Scientist: The target is XisI, a protein from the Terrabacteria group, possibly just one domain of it.

Target sequence: MDRLAKYRQIVRTFLMEYSKTKPINDDIEIQVLFDTEHDHYQIVDLGWDGHNRIYSCPIHLDIRDGKVWIQRNQTDELIAQELVLMGVAREDIVLGLQPPYARQFTSYGVA

Starting minibinder: ESVEQEFLDIFLEHKRERKNMSKRKRKRIATKMMKVMMKIMKEPGGEPSMEAIMMMMKMIMFFLFGDDDDDDDDDFDQ

Predicted structure:
Amino acid sequence: MDRLAKYRQIVRTFLMEYSKTKPINDDIEIQVLFDTEHDHYQIVDLGWDGHNRIYSCPIHLDIRDGKVWIQRNQTDELIAQELVLMGVAREDIVLGLQPPYARQFTSYGVA
Amino acid sequence: ESVEQEFLDIFLEHKRERKNMSKRKRKRIATKMMKVMMKIMKEPGGEPSMEAIMMMMKMIMFFLFGDDDDDDDDDFDQ
């Protein structure tokens, strides 16, 4: 399996497994949105918490230039570590949610 | 990867998202960082310096009690 196909499979699998976590509130839905043509992958929470409208994106992952970019992580998941365990090389993970200068202090790629 | 690097990796993945996380999620990240710090303290070959321990505790306290929703512009500046 080529590396890009492997990474696409890993990202889809990770987000599908994440989405199986049931919301504490039955009125909140977790959607998995895959743009496989442009390699944009995200989770969207939507619904209602009482009278409060819920619409948020806790996770956004891209595949860009052969690397997995973590663009947003508002969860308690250690997404980069999980991606490594699933088979993404550390140099192929980019913390896009950090400015470029900070990425050099991680064990991951810098882009 | 070193256990010290694991601590820093977790911190840098979550530092800038803290403001958008619930208190419960922040506590869970801090707990994971605490577990990594405990592994560091138990490594054969030497305990971390007091300065390193204080630094790690400051980073953990950031996720537990950071009231720095009030303009802590430079949480990482040391």

What is the site like?

Colleague: The binder's first helix lies across target residues including Leu78, Ile79, Arg90, Phe105 and Ser107. The loop after it meets the target's Gln74 and Gln98, and its second helix faces the target's Asp76. All structures and binding outcomes here are computer predictions, with nothing measured.

Scientist: Each trial edits the best design so far, the reference. What happens with E17Y and I29K?

Colleague: Predicted affinity falls sharply, and no reliable pose emerges. In the reference, the binder's loop residue Glu17 hydrogen-bonds to the target's Gln74, and its Ile29 rests against the target's Asp76. Added bulk or buried charge might be responsible.

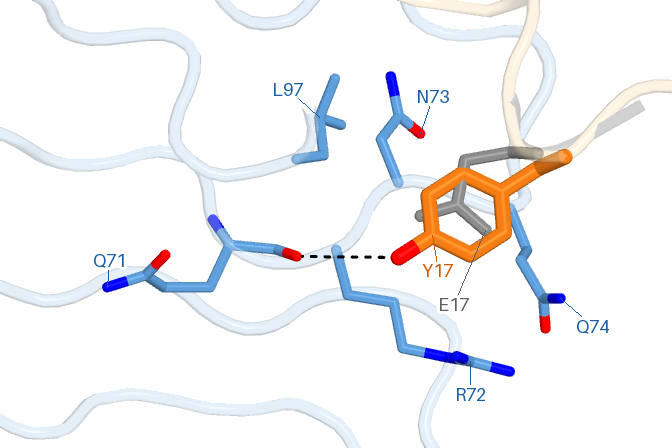
E17Y near the target's Asn73 and Gln74, with the old side chain gray, the new orange and target residues blue. Throughout, dashed lines are the polar contacts of just the one model drawn; the text counts only contacts that most of the models share.

Scientist: And H14N with N20H?

Colleague: Again predicted affinity falls steeply, leaving the binder's placement uncertain. Its original His14, in the first helix, bonds to the target's Glu77 backbone and touches Leu78, while its Asn20 meets the target's Gln74. Asparagine may be too short at 14, but neither edit is isolated.

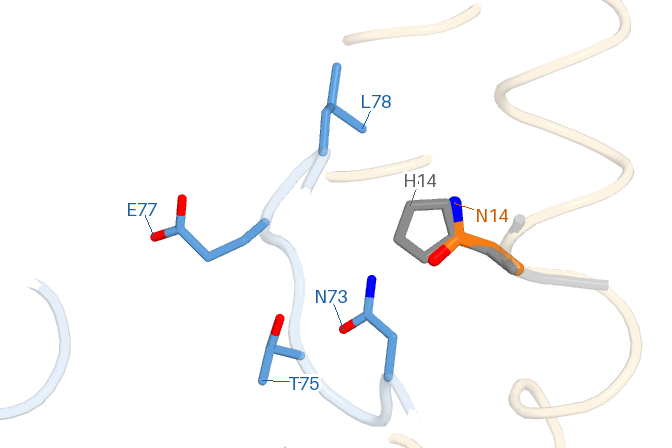
H14N, overlaid on the earlier pose, near the target's Glu77 and Leu78.

Scientist: What about N20E and K25I?

Colleague: Predicted affinity rises, and both edits enter the reference. The binder's loop position 20 trades simple contact with the target's Gln74 for a salt bridge to Arg72. In the second helix, Ile25 covers the target's Thr75 as well as Asp76. Charge pairing and broader packing could both help.

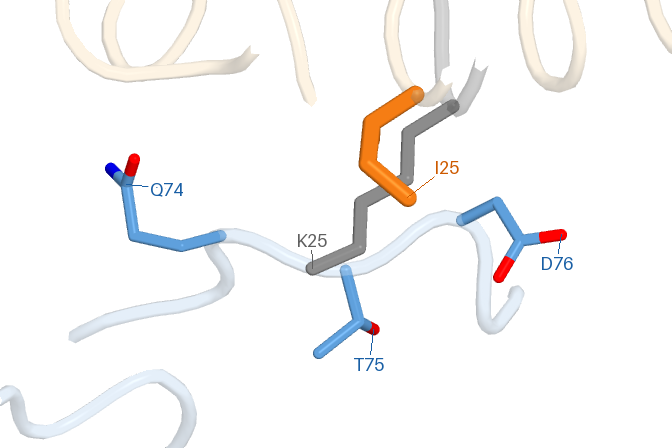
K25I beside the target's Thr75 and Asp76.

Scientist: How do I25M and R28E fare?

Colleague: Predicted affinity falls. Met25 keeps the isoleucine's contacts, but Glu28 replaces a salt bridge to the target's Asp76 with a like charge, and the binder's Lys32 loses its bridge there too. Repulsion is the likely cause.

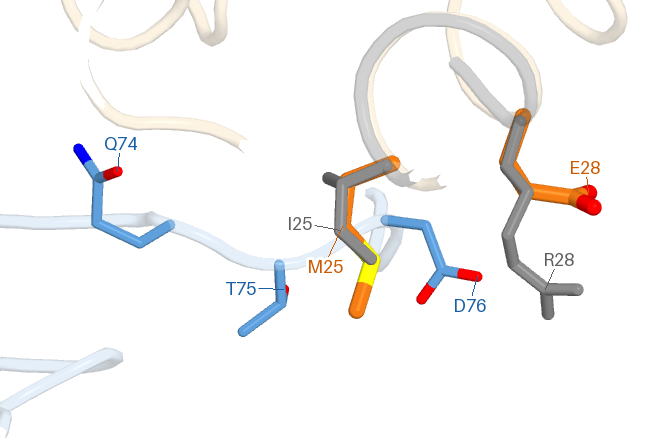
I25M and R28E by the target's Thr75 and Asp76.

Scientist: Suppose the edits are H14K and R16Q?

Colleague: That pair makes predicted affinity fall. Lys14 bonds to the target's Thr75 and Glu77 backbones, but loses the bond the reference's histidine makes to Asn73. In the binder's loop, Gln16 touches the target's Leu97, giving up arginine's hydrogen bonds to Gln98 and Tyr101. Either loss could matter.

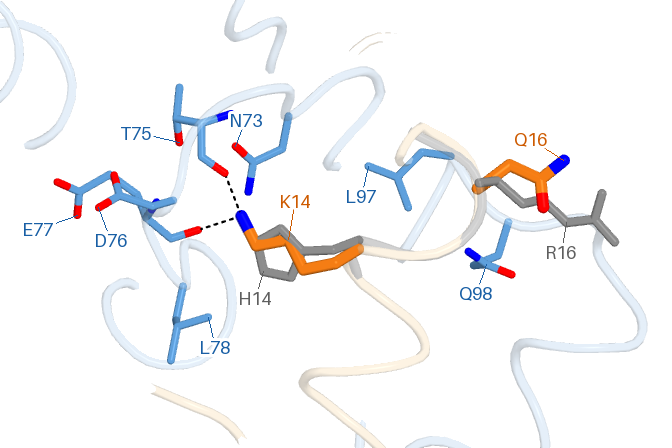
H14K and R16Q near the target's Asn73, Glu77 and Leu97.

Scientist: What do R16F and K32V do?

Colleague: Predicted affinity falls. Phe16 lies against the target's Gln98, Pro99 and Ala102 without arginine's hydrogen bonds. Val32, in the second helix, still touches the target's Leu78 but cannot supply lysine's salt bridge or backbone bond to Asp76. The extra nonpolar contact apparently fails to compensate.

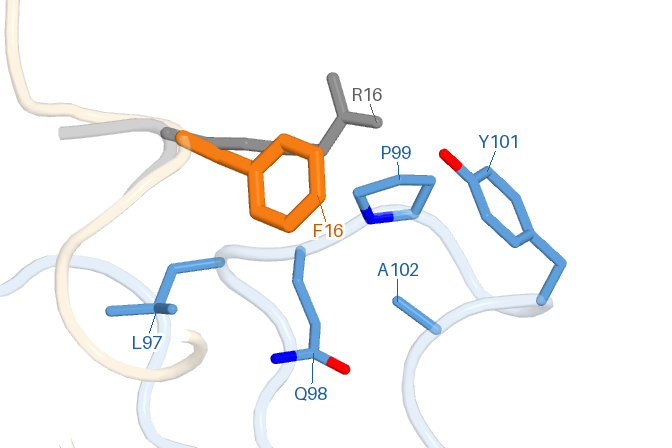
R16F beside the target's Gln98, Pro99 and Ala102.

Scientist: And E1A with E13R?

Colleague: There is a large fall in predicted affinity, with no trustworthy pose. The binder's terminal Glu1 only leans on the target's Arg90 and Ser107. Its Glu13, in the first helix, bonds to the target's Asn73 and the backbones of Ile79 and Ala80. Arginine cannot accept those backbone hydrogen bonds, so I suspect E13R.

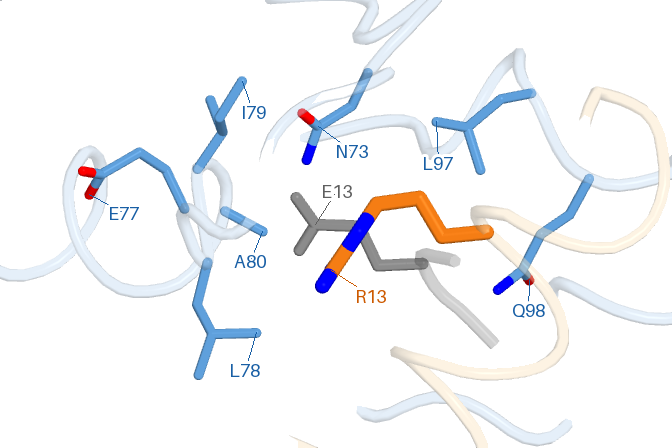
E13R near the target's Asn73, Ile79 and Ala80.

Scientist: How about E6L and L12K, both in the first helix?

Colleague: Predicted affinity falls. Leu6 loses glutamate's hydrogen bond to the target's Gln81. Lys12 keeps its backbone bond to the target's Gln98 but leaves Phe105, as do the binder's Gln5 and Leu8. A charged side chain probably suits that aromatic patch poorly.

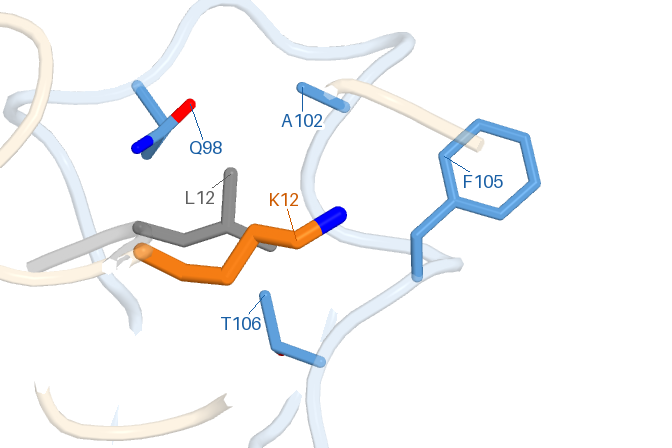
L12K by the target's Phe105 and Thr106.

Scientist: What comes of K15S and D77L?

Colleague: Here predicted affinity rises, and both edits join the reference. The binder's loop position 15 only grazes the target's Gln98, before and after. In the binder's fourth helix, Asp77 has no stable contact, whereas Leu77 settles against the target's Ala102 and Phe105. That hydrophobic packing plausibly explains the gain, though serine may contribute.

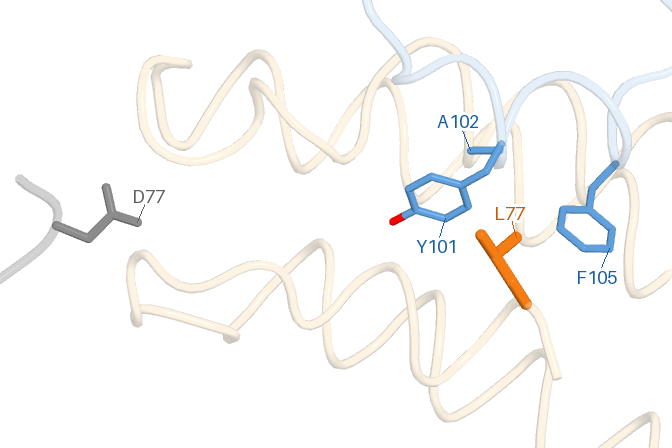
D77L, with the old binder overlaid on the new pose, near the target's Ala102 and Phe105.

Scientist: And I40A with D73F?

Colleague: Predicted affinity holds about level, so the reference stays. The binder's position 40, in the second helix, is off the interface either way. Its Phe73, in the fourth, merely brushes the target's Gln98, where aspartate has no lasting contact. The ring seems to find little to bury.

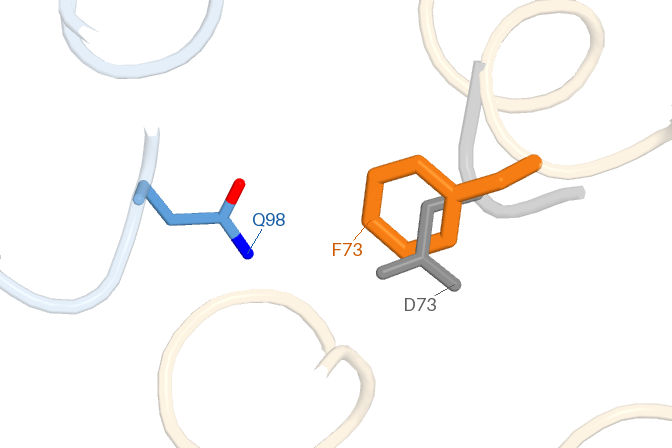
D73F near the target's Gln98.

Scientist: What about E1V and R16A?

Colleague: They leave predicted affinity essentially unchanged. Val1 touches the target's Arg90 and Ser107, as glutamate does. Ala16 meets the target's Leu97 and gives up the bonds to Gln98 and Tyr101, while the binder's Ser15 picks up one to Gln98. Arg16 looks dispensable here, which casts suspicion on the earlier H14K and K32V.

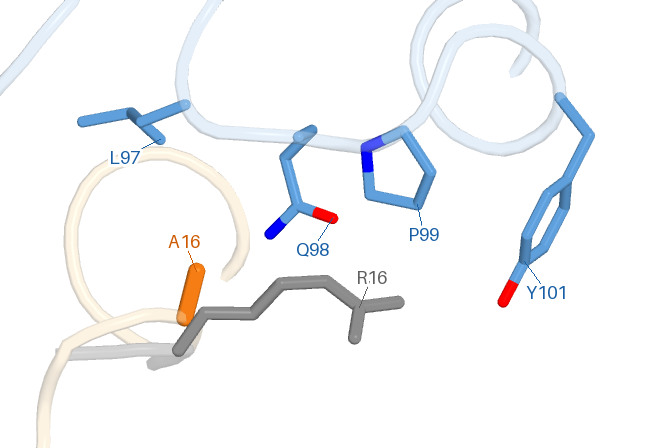
R16A near the target's Leu97, Gln98 and Tyr101.

Scientist: How do E17Q and R28N compare?

Colleague: Predicted affinity stays about the same. Like glutamate, Gln17 contacts the target's Arg72, Gln74 and Asn73 backbone. Asn28 replaces the salt bridge to the target's Asp76 with a hydrogen bond. Neutral polar groups seem adequate at both positions.

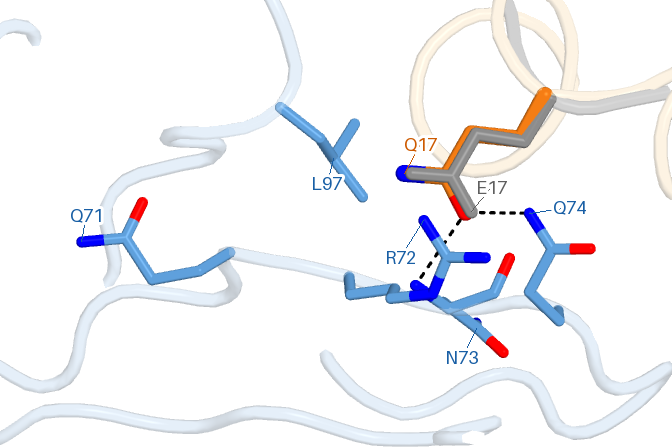
E17Q beside the target's Arg72, Asn73 and Gln74.

Scientist: And E1V with K23L?

Colleague: Predicted affinity hardly moves. Val1 again preserves the contacts with the target's Arg90 and Ser107, suggesting that charge is unnecessary there. The binder's position 23, in the second helix, stays clear of the target either way.

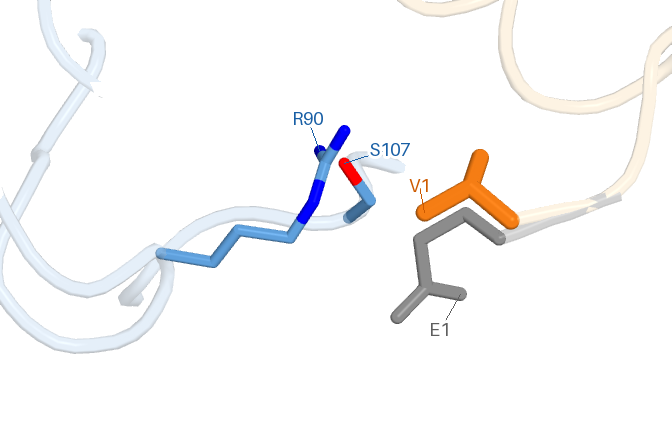
E1V by the target's Arg90 and Ser107.

Scientist: What happens with Q5E and L12F?

Colleague: Predicted affinity falls. In the first helix, Glu5 loses glutamine's bond to the target's Phe105 backbone, presumably because it lacks a hydrogen donor. Phe12 keeps leucine's contacts and adds the target's Ala102, but the binder's Leu8 leaves Phe105, perhaps crowded out.

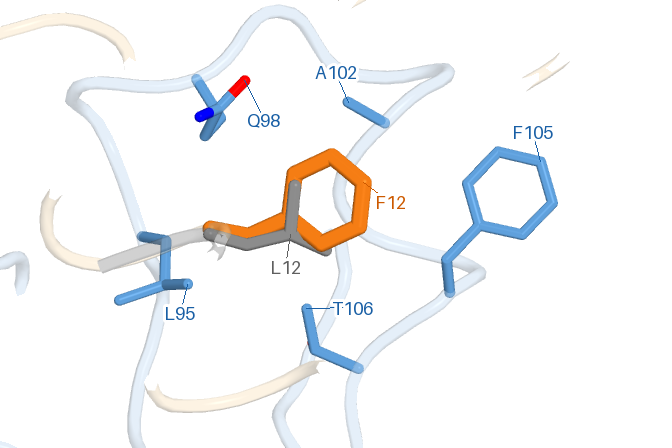
L12F among the target's Gln98, Ala102, Phe105 and Thr106.

Scientist: And I10Y with I29N?

Colleague: The result is a fall in predicted affinity. Tyr10, in the first helix, still meets the target's Leu78, and Asn29 keeps Asp76 while adding a bond to the Thr75 backbone. However, the binder's Glu6, Ile25 and Lys32 lose contacts with the target's Gln81, Asp76 and Leu78, respectively. The isoleucines may seat the helices better.

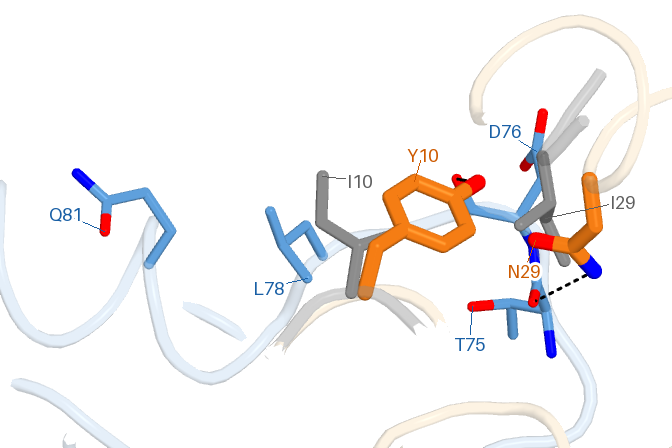
I29N and I10Y near the target's Thr75, Asp76 and Leu78.

Scientist: What about E1D and E6S?

Colleague: Predicted affinity falls. Asp1 turns plain contact with the target's Arg90 into a salt bridge and leaves Ser107, while Ser6 seems too short to keep the bond to the target's Gln81. Since position 1 tolerates valine, I lean toward E6S as the cause.

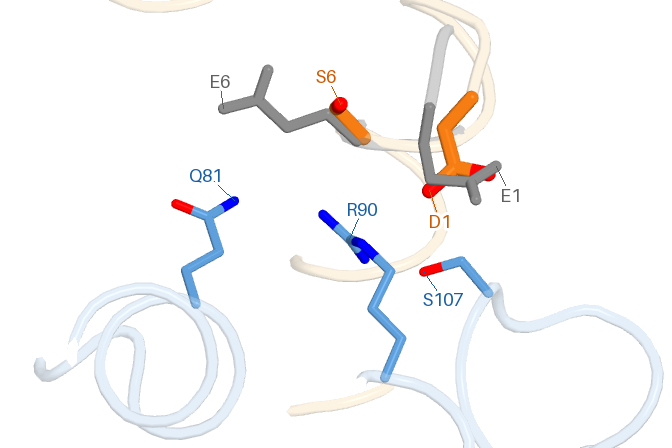
E1D and E6S near the target's Arg90 and Gln81.

Scientist: And E6L with D9N?

Colleague: With these, predicted affinity falls. Leu6 again forfeits the bond to the target's Gln81. Asn9, in the first helix, retains aspartate's contacts with the target's Ser107 and Tyr108 but, being neutral, loses the salt bridge to Arg90. Both losses may count.

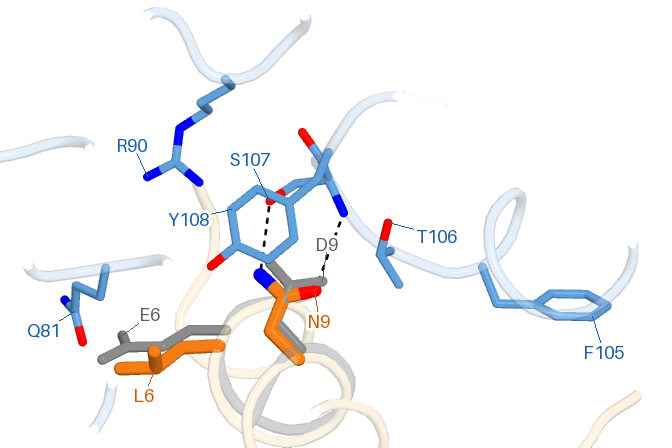
D9N and E6L near the target's Gln81, Arg90 and Ser107.

Scientist: Which design comes out best overall?

Colleague: The one carrying K15S, N20E, K25I and D77L, whose predicted affinity is far above the start's, with a confidently modelled interface.

Final sequence: ESVEQEFLDIFLEHSRERKEMSKRIRKRIATKMMKVMMKIMKEPGGEPSMEAIMMMMKMIMFFLFGDDDDDDDDDFLQ

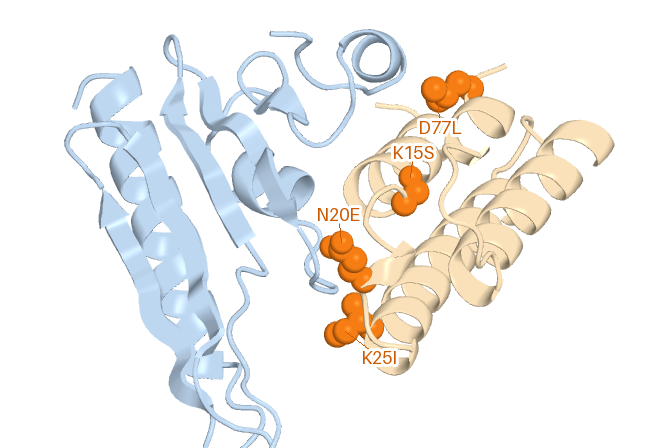
The final complex, with the target pale blue, the binder pale orange and changed side chains as orange spheres.

Scientist: So what does this target want from a binder?

Colleague: The edits come in pairs, so single positions remain inferences. The predictions favor a polar network along the binder's first helix: Gln5 to the target's Phe105 backbone, Glu6 to Gln81, Asp9 to Arg90 and Ser107, Glu13 to the Ile79 and Ala80 backbones, and His14 to Asn73 and the Glu77 backbone.

They also favor leucines at binder positions 8, 12 and 77 around the target's Phe105, isoleucines at 10, 25 and 29 along its Thr75 to Leu78 loop, Glu20 facing its Arg72, and Lys32 facing its Asp76. Glutamate or glutamine suits binder position 17, and arginine or asparagine suits 28. Positions 1, 16, 23, 40 and 73 tolerate some change.

The predictions argue against an acid at 28, arginine at 13, lysine or an aromatic ring at 12, tyrosine at 17, and side chains at 6 that cannot hydrogen-bond to the target's Gln81.